An antibody Fv against a Burkholderiales regulator of ribonuclease activity B domain-containing protein

Target, possibly one domain of the full protein: MTVQAQSPVPREQLEQMFANITKQTKWDMSRPMLWGYFFTNKSRPPLEAAAKELSAQGYKVVNIYLSDKDKPNAPDLWWLHVERVEAHSVESLHSRNTELAAFAKRSRLGAYDGMDVGPVAAVNK

Starting Fv: VH: EVQLQQSGAELVRPGASVKLSCTASGFSIINFRIHWVKQRPEQGLEWIGRIDVFGGDPRYAPKFQDKATITADTSSNTAYLQLSSLTSEDTAVYYCTRASRSEEPPMDYWGQGTTLTVSS VL: DIQMTQTTSSLSASLGDRVTISCRASQDIRNLLNWYQQKPDGTVKLLIYYASKLQSGVPSRFSGSGSGTDYSLTISNLEQEDIATYFCQQGLAFPKTFGGGTKLEIK

Computed backbone of the complex, before any changes:
């Protein structure tokens, strides 16, 4: 039996994020932006496998790297960072977060740990 | 452009509290961690702590656990450092910095610093 | 706590020189080592992270190397704008800790 994963980010917090970006930047969120998506796991190999699957789905793999620790001898926590150029509304981003949380669960990863956004680098500007 | 604008210099009396602010532009702090760093001439740079703004999850260096409180207000895009029970040892420049939630890259943009002077 | 040591507190060099600044950690930090530049006016920026990754917008004359407990920042072709204090910082564990800094002067 597969349990439906839930987004790590409530819709209301996504609404606030979009409002802050509109207030604090000149970005047009209705246009394609560079969206980053983050996953965590206790070991690296499952993230390498997940990275290959996500790359086949059109994500660019940015890095797999070790997280900081609460103390020097704490167990490892690894991160997978992927990105995609795309447009989101609050609704489509919420749906994407739900989808990626489900992917993490199917792939037996520790978690889907949310997203960030930035402008697409302009080639001619 | 990414900027962190810090509040102005403070002159306060011992035993008081102060709240320093750090307002972001060019990005939303909800997507990032905000760190605070103390600099004294003889002591160099000391990490005070950070907040993972999305989760409202602060972490502190043990030295600052009972001294500092780090908060954030996403609606004003501002992080705060409150320092309590001030002594002359708290006289320093205080920086806010941002980092990605994974700390890669870490502390990539720094505010201009706020000078705090604690004097009787 | 992980202690970070920069044994050279001050370094003097000529324009065009290649300089190397050293940093040692009290234990293996798994390449989680960052370098920062603080200009005389107090402005701070990230130069290098994860021991050797160059931050966007930083000139390629800056490079980082090392592993385990021993790390270095190298500045090739030293320029006037490189007058600053350079700090290493470990990112492995809380509390984050900095080296004592190395002040670079142009003679």
């Amino acid at each position: 039996m597969t349990v439906q994963a839930q987004s790590p980010v409530p819709r209301e917090q996504l609404e606030q994020m979009f409002a802050n970006i509109t207030k604090q930047t000149k970005w047009d969120m209705s246009r394609p932006m560079l969206w980053g998506y983050f996953f965590t796991n206790k070991s690296r190999p499952p993230l390498e496998a997940a990275a290959k699957e996500l790359s086949a789905q059109g994500y660019k793999v940015v890095n797999i790297y070790l997280s900081d620790k609460d103390k020097p001898n704490a167990p490892d926590l690894w991160w997978l960072h992927v990105e995609r150029v795309e447009a989101h509304s609050v609704e489509s981003l919420h749906s994407r977060n739900t989808e990626l949380a489900a992917f993490a669960k199917r792939s037996r990863l520790g978690a889907y740990d949310g997203m960030d956004v930035g402008p697409v680098a302009a080639v001619n500007k | 452009e990414v900027q962190l604008q810090q509040s102005g210099a403070e002159l306060v009396r011992p035993g008081a509290s102060v709240k320093l602010s750090c307002t972001a532009s060019g990005f939303s702090i909800i997507n990032f961690r905000i760190h605070w760093v103390k600099q004294r001439p003889e002591q160099g740079l000391e990490w005070i702590g950070r907040i993972d703004v999305f989760g409202g999850d602060p972490r502190y260096a043990p030295k600052f656990q009972d001294k500092a409180t780090i908060t954030a207000d996403t609606s004003s895009n501002t992080a705060y450092l409150q320092l309590s029970s001030l002594t002359s040892e708290d006289t320093a420049v205080y920086y806010c910095t941002r980092a990605s939630r994974s700390e890669e890259p870490p502390m990539d943009y720094w505010g201009q610093g706020t000078t705090l002077t604690v004097s009787s | 706590d992980i202690q970070m040591t920069q044994t050279t507190s001050s370094l003097s060099a000529s324009l065009g020189d290649r300089v190397t600044i050293s940093c040692r950690a009290s234990q293996d930090i798994r390449n989680l080592l960052n370098w920062y530049q603080q200009k005389p006016d107090g402005t701070v920026k990230l130069l290098i992270y994860y021991a050797s990754k160059l931050q966007s917008g930083v000139p390629s004359r800056f490079s980082g190397s090392g592993s385990g407990t021993d790390y270095s920042l190298t500045i090739s072709n030293l320029e006037q704008e490189d007058i600053a204090t350079y700090f290493c910082q470990q990112g492995l564990a809380f509390p984050k800790t900095f080296g004592g800094g190395t002040k670079l002067e142009i003679k």

Binder residues are marked HC (heavy chain) or LC (light chain) and numbered sequentially along each chain; unmarked residues belong to the target. All structures are predicted, and every binding outcome is computed from them rather than measured.

In the starting model, HC CDR1, CDR2 and nearby framework meet the helical stretch from Q13 to Q24. HC CDR3 lies on strands carrying N63, Y65, W79 and D113. The LC covers L66 and the charged loop from D68 to D76, with HC R33 and HC R59 also pairing with D68 and D70.

In the LC R30L/L92R candidate, predicted recognition of the target is about unchanged. LC L30 still packs on L66 but gives up the salt bridge to D76, which LC R92 takes over. The new arginine sits near the like charge of K69 and loses the leucine's packing and backbone hydrogen bond there. The charge seems simply to have moved, and the starting Fv remains the working design.

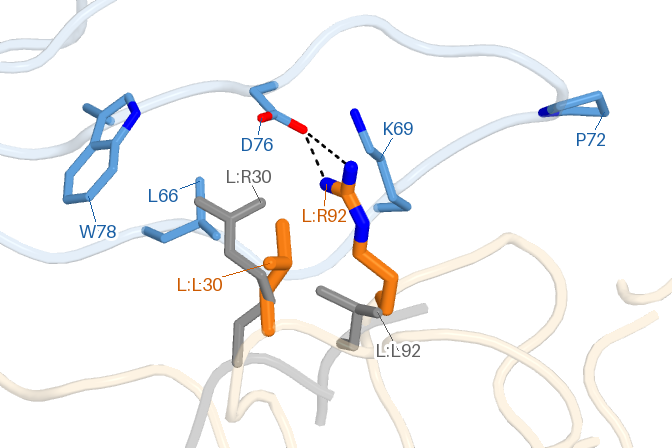
LC R30L/L92R near L66, K69 and D76, with old side chains gray, new ones orange and target residues blue. Each close-up shows one of several predicted models, with close polar atoms joined by dashes; some don't hold up in repeat predictions, and the text doesn't count them.

The computed binding verdict for HC R101H with LC A93E is much worse. HC R101 in CDR3 hydrogen-bonds to the D113 backbone, and LC A93 in CDR3 packs on K69, K71 and P72. The candidate has no reliable pose, so neither histidine's shorter reach nor glutamate's added bulk and charge can be singled out.

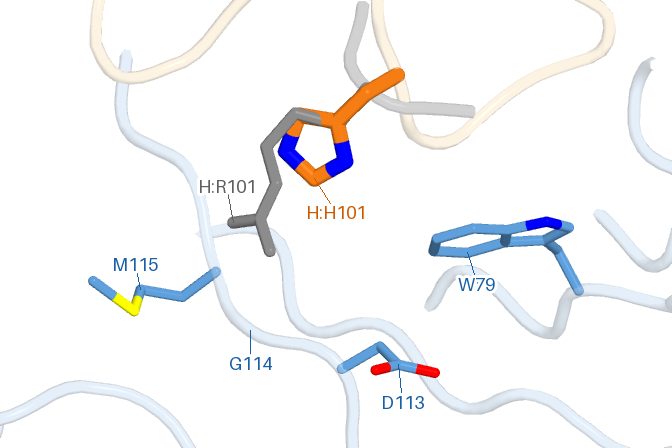
HC R101H near D113, G114 and M115.

When HC S102V is applied, contact with the target is expected to weaken. The CDR3 serine hydrogen-bonds to Y65 and packs on Y65 and W79. Valine has no hydroxyl and instead meets H81 in a shifted pose, with HC T74 losing its bond to N20. A small polar side chain seems to suit this aromatic patch better.

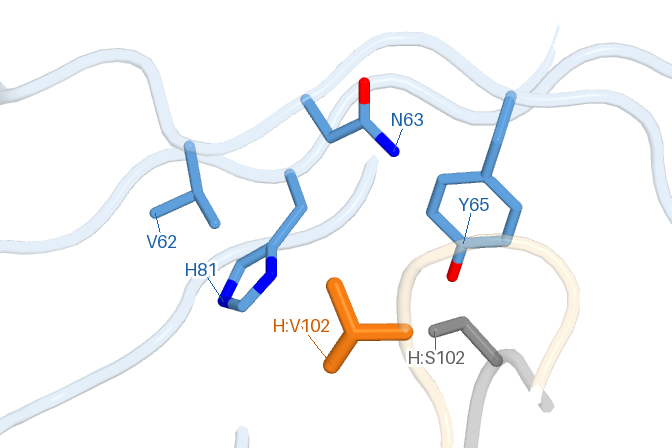
HC S102V near N63, Y65 and H81, with the earlier binder overlaid on the candidate's pose.

The HC G26F/S102I candidate is predicted to bind less strongly, and its pose is uncertain. Isoleucine removes the same hydroxyl as valine did, but phenylalanine could also disturb CDR1, where HC G26 forms a backbone hydrogen bond with Q24. The two effects cannot be separated.

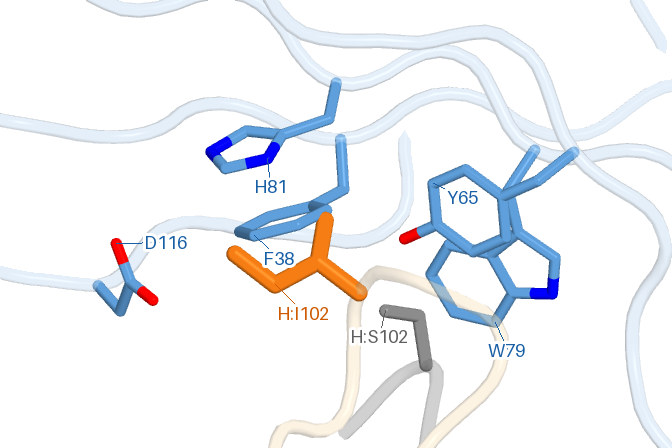
HC S102I near F38, Y65 and W79, overlaid on the earlier pose.

Given LC A93L, predicted binding drops sharply, and no dependable pose emerges. Alanine lies against K69, K71 and P72, and the likely reading is that this loop leaves too little room for leucine.

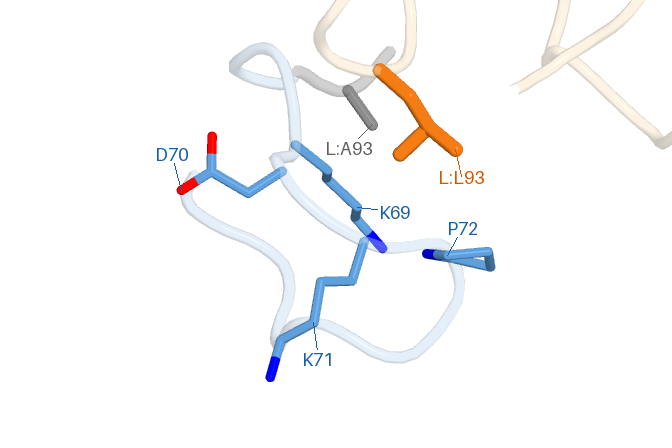
LC A93L beside the K69 to P72 loop.

It seems from the model that LC F94L binds more strongly than the working design. Leucine keeps the backbone hydrogen bond to K69 while shedding the ring's packing on D68, K69 and D70. HC R50 gains a salt bridge to D68, and HC F54 reaches M115. A smaller side chain may let the charged loop settle against the HC. This becomes the working design.

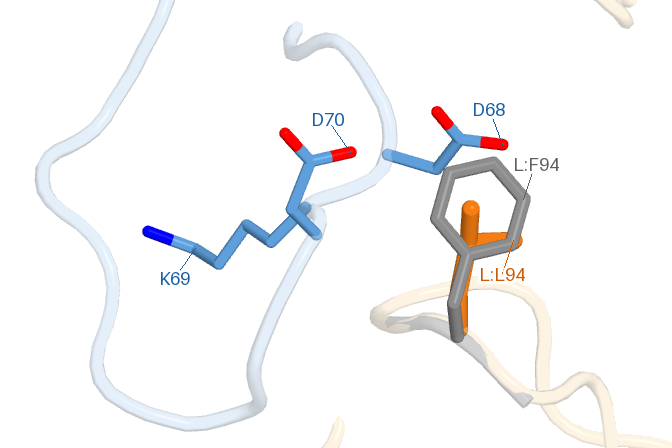
LC F94L near D68, K69 and D70.

In the HC F54Y plus LC L94S candidate, predicted recognition is far poorer, with no trustworthy pose. HC F54 in CDR2 packs on the nonpolar V9 and M115, where a hydroxyl may be hard to bury. Serine also removes the hydrophobic bulk of LC L94 beside its backbone bond to K69. Either could be responsible.

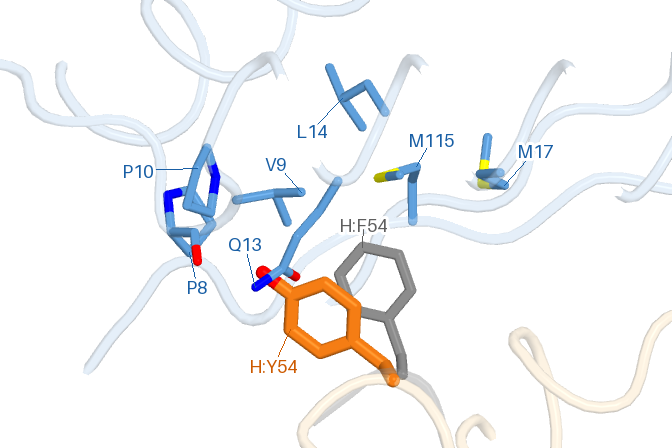
HC F54Y near V9, Q13 and M115, overlaid on the earlier pose.

For LC L92A/A93V, the computed verdict is much worse, and the model cannot place the binder with confidence. Alanine removes most of the side chain that packs on K69, while valine adds a branch against P72. The result fits crowding at LC 93, though it does not isolate it.

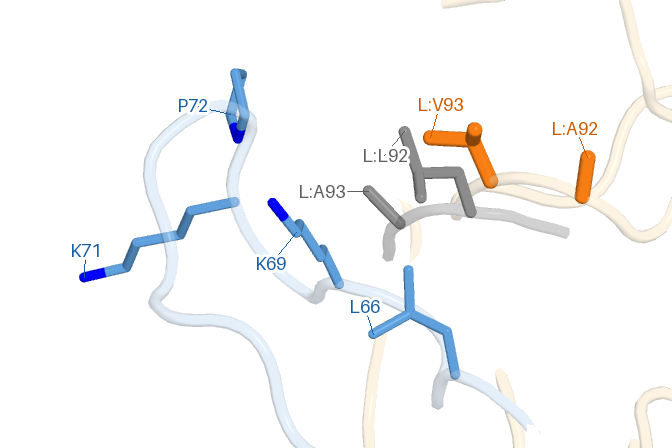
LC L92A/A93V near K69, K71 and P72.

With LC L92P, modelled contact weakens greatly, and again the pose is unresolved. LC L92 packs on K69 and bonds to its backbone. Arginine was tolerated here alongside LC R30L despite losing both contacts, so proline's restriction of the CDR3 backbone is the more plausible cause.

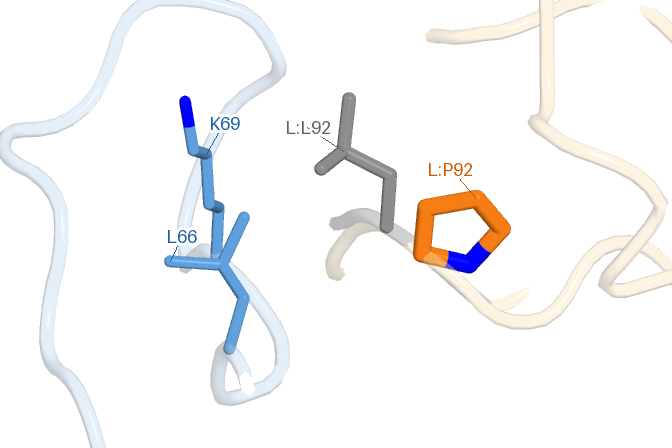
LC L92P near L66 and K69.

The HC N31L candidate is predicted to bind much more strongly. The CDR1 asparagine packs only on D116, whereas leucine reaches M17, I21, W27 and V117. Burying a nonpolar side chain in this hydrophobic patch probably drives the gain. Nearby, HC S28 picks up a hydrogen bond to Q24, and HC F54 a backbone bond to Q13. The substitution joins LC F94L in the working design.

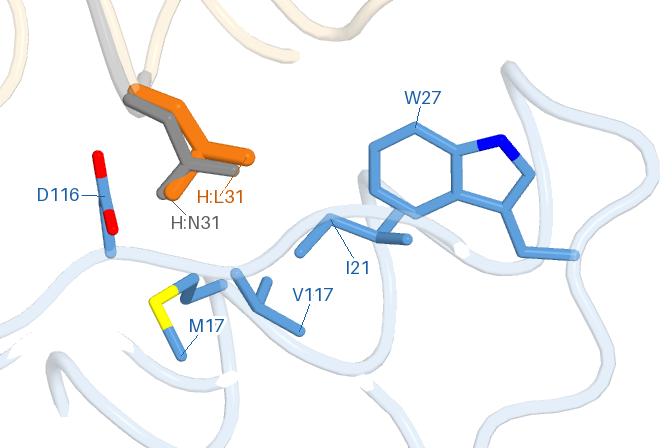
HC N31L among M17, I21, W27, D116 and V117.

Modelled binding falls steeply with HC S28G. Serine packs on I21 and bonds to Q24, but glycine holds no lasting contact, and HC L31 loses I21 and W27. A side chain here may help brace CDR1 against the helix.

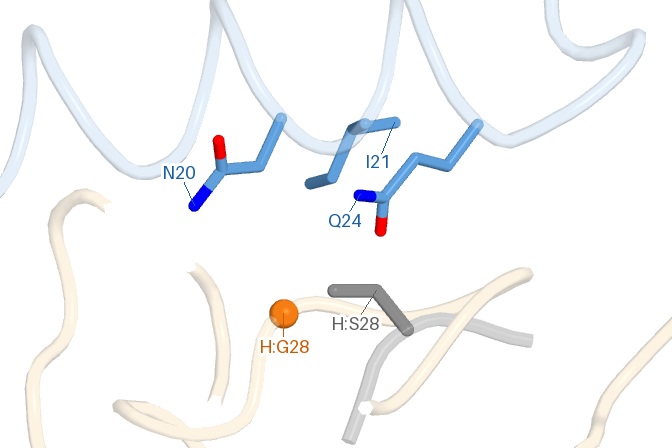
HC S28G near N20, I21 and Q24.

HC I30F appears in the prediction to bind less strongly than the working design. The ring keeps isoleucine's M17 contact and adds Q13, but HC L31 loses W27 and V117, and HC F54 its bond to Q13. The extra bulk may unseat these neighbours.

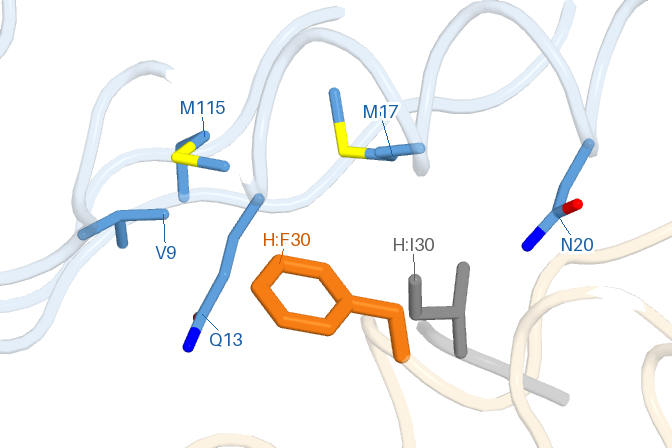
HC I30F near Q13, M17 and N20.

In the HC S28I/G55H candidate, predicted recognition is better. HC I28 trades the Q24 hydrogen bond for packing on N20 while keeping I21. HC H55 in CDR2 hydrogen-bonds to D113, where glycine had no steady partner, and salt bridges form from HC R33 to D68 and HC R101 to D113. HC L31 exchanges I21, W27 and V117 for D116, so those contacts can evidently be traded for others. Neither substitution can take sole credit, and both enter the working design.

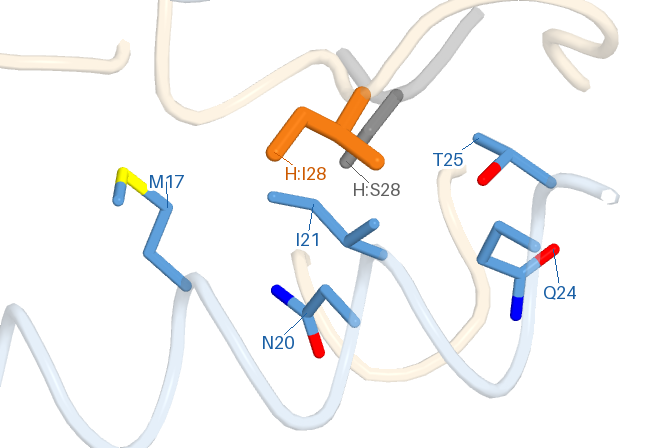
HC S28I near N20, I21 and Q24.

The binding verdict for LC R30K is much worse in the model. The CDR1 arginine packs on L66 and pairs with D76, despite lying near K69. Lysine keeps the charge but makes no stable contact, perhaps for lack of arginine's reach and flat guanidinium. The earlier LC R30L candidate retained L66 packing and supplied another arginine for D76, which may explain the difference.

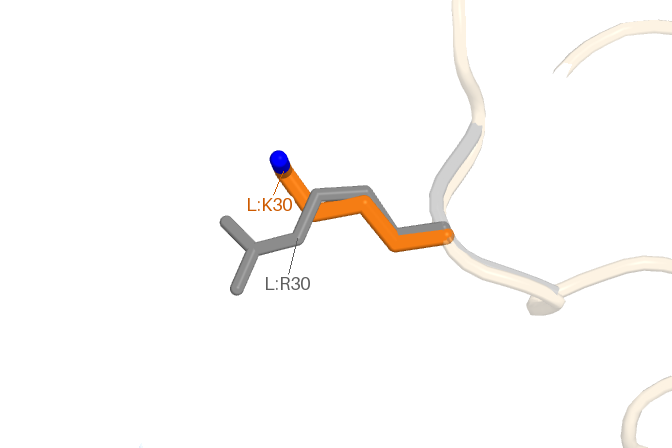
LC R30K, with the earlier binder overlaid on the candidate's pose and no target residue near enough to draw.

When HC G26T/L31I is applied, contact is expected to weaken markedly. HC 26 only grazes the target as either residue. HC I31 keeps D116 but swaps M17 for V117, and HC S102 loses Y65 and W79. Branching near the backbone at either position may reshape CDR1, but the contacts do not assign the loss to one.

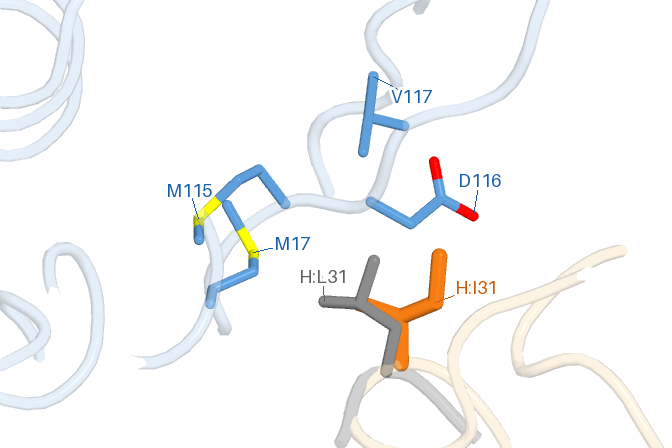
HC L31I near M17, D116 and V117.

HC I30L with LC A93G is predicted to bind less strongly. HC L30 still packs on M17, whereas LC G93 gives up K71 and P72 and only brushes K69. HC I28 also loses N20, and HC S102 loses Y65. The missing methyl is a plausible cost, though the pairing leaves that unproven, and the working design stands.

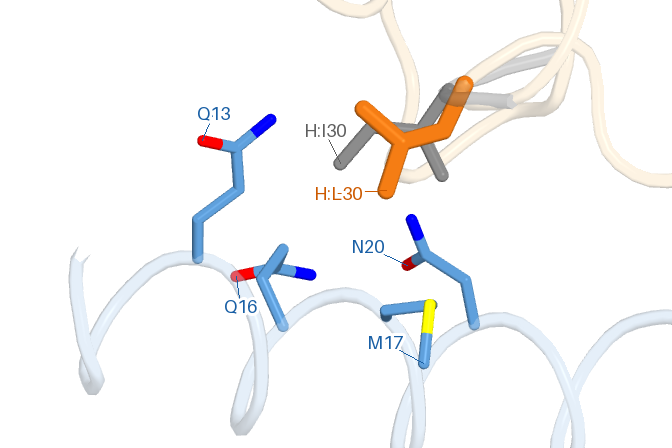
HC I30L near Q13, M17 and N20.

The best design overall carries HC S28I/N31L/G55H and LC F94L. It is predicted to bind far better than the starting Fv, with a confidently modelled interface.

Final Fv: VH: EVQLQQSGAELVRPGASVKLSCTASGFIIILFRIHWVKQRPEQGLEWIGRIDVFHGDPRYAPKFQDKATITADTSSNTAYLQLSSLTSEDTAVYYCTRASRSEEPPMDYWGQGTTLTVSS VL: DIQMTQTTSSLSASLGDRVTISCRASQDIRNLLNWYQQKPDGTVKLLIYYASKLQSGVPSRFSGSGSGTDYSLTISNLEQEDIATYFCQQGLALPKTFGGGTKLEIK

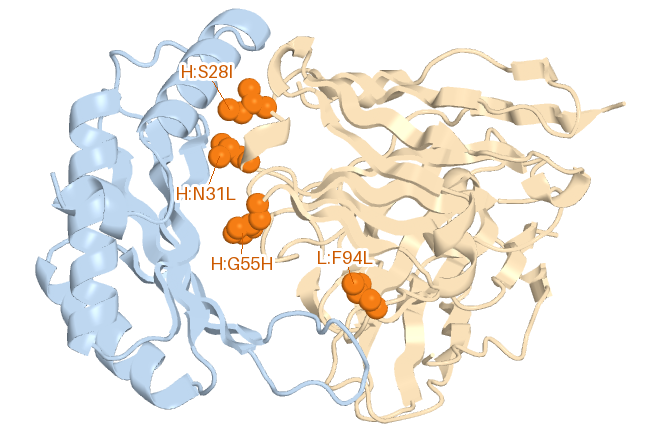
The final complex, with the target pale blue, the binder pale orange and the side chains that differ from the start shown as orange spheres.

Against this target, the predictions favor aliphatic side chains along the M17 to I21 helix: leucine at HC 31, the clearest single gain, with isoleucine at HC 30 and HC 28. HC F54 covers V9. The strands favor polar partners, with a small hydroxyl at HC 102 for Y65, and HC H55 and HC R101 for D113, although these last two were only changed in combinations. The charged loop is best met by an arginine reaching D76, basic residues at HC 33, HC 59 and LC 96 for D68 and D70, and leucine, alanine and leucine at LC 92 to 94, holding backbone bonds to K69. The predictions disfavor bulk at LC 93, proline at LC 92, lysine at LC 30, glycine at HC 28, phenylalanine at HC 30 and branched hydrophobic residues at HC 102.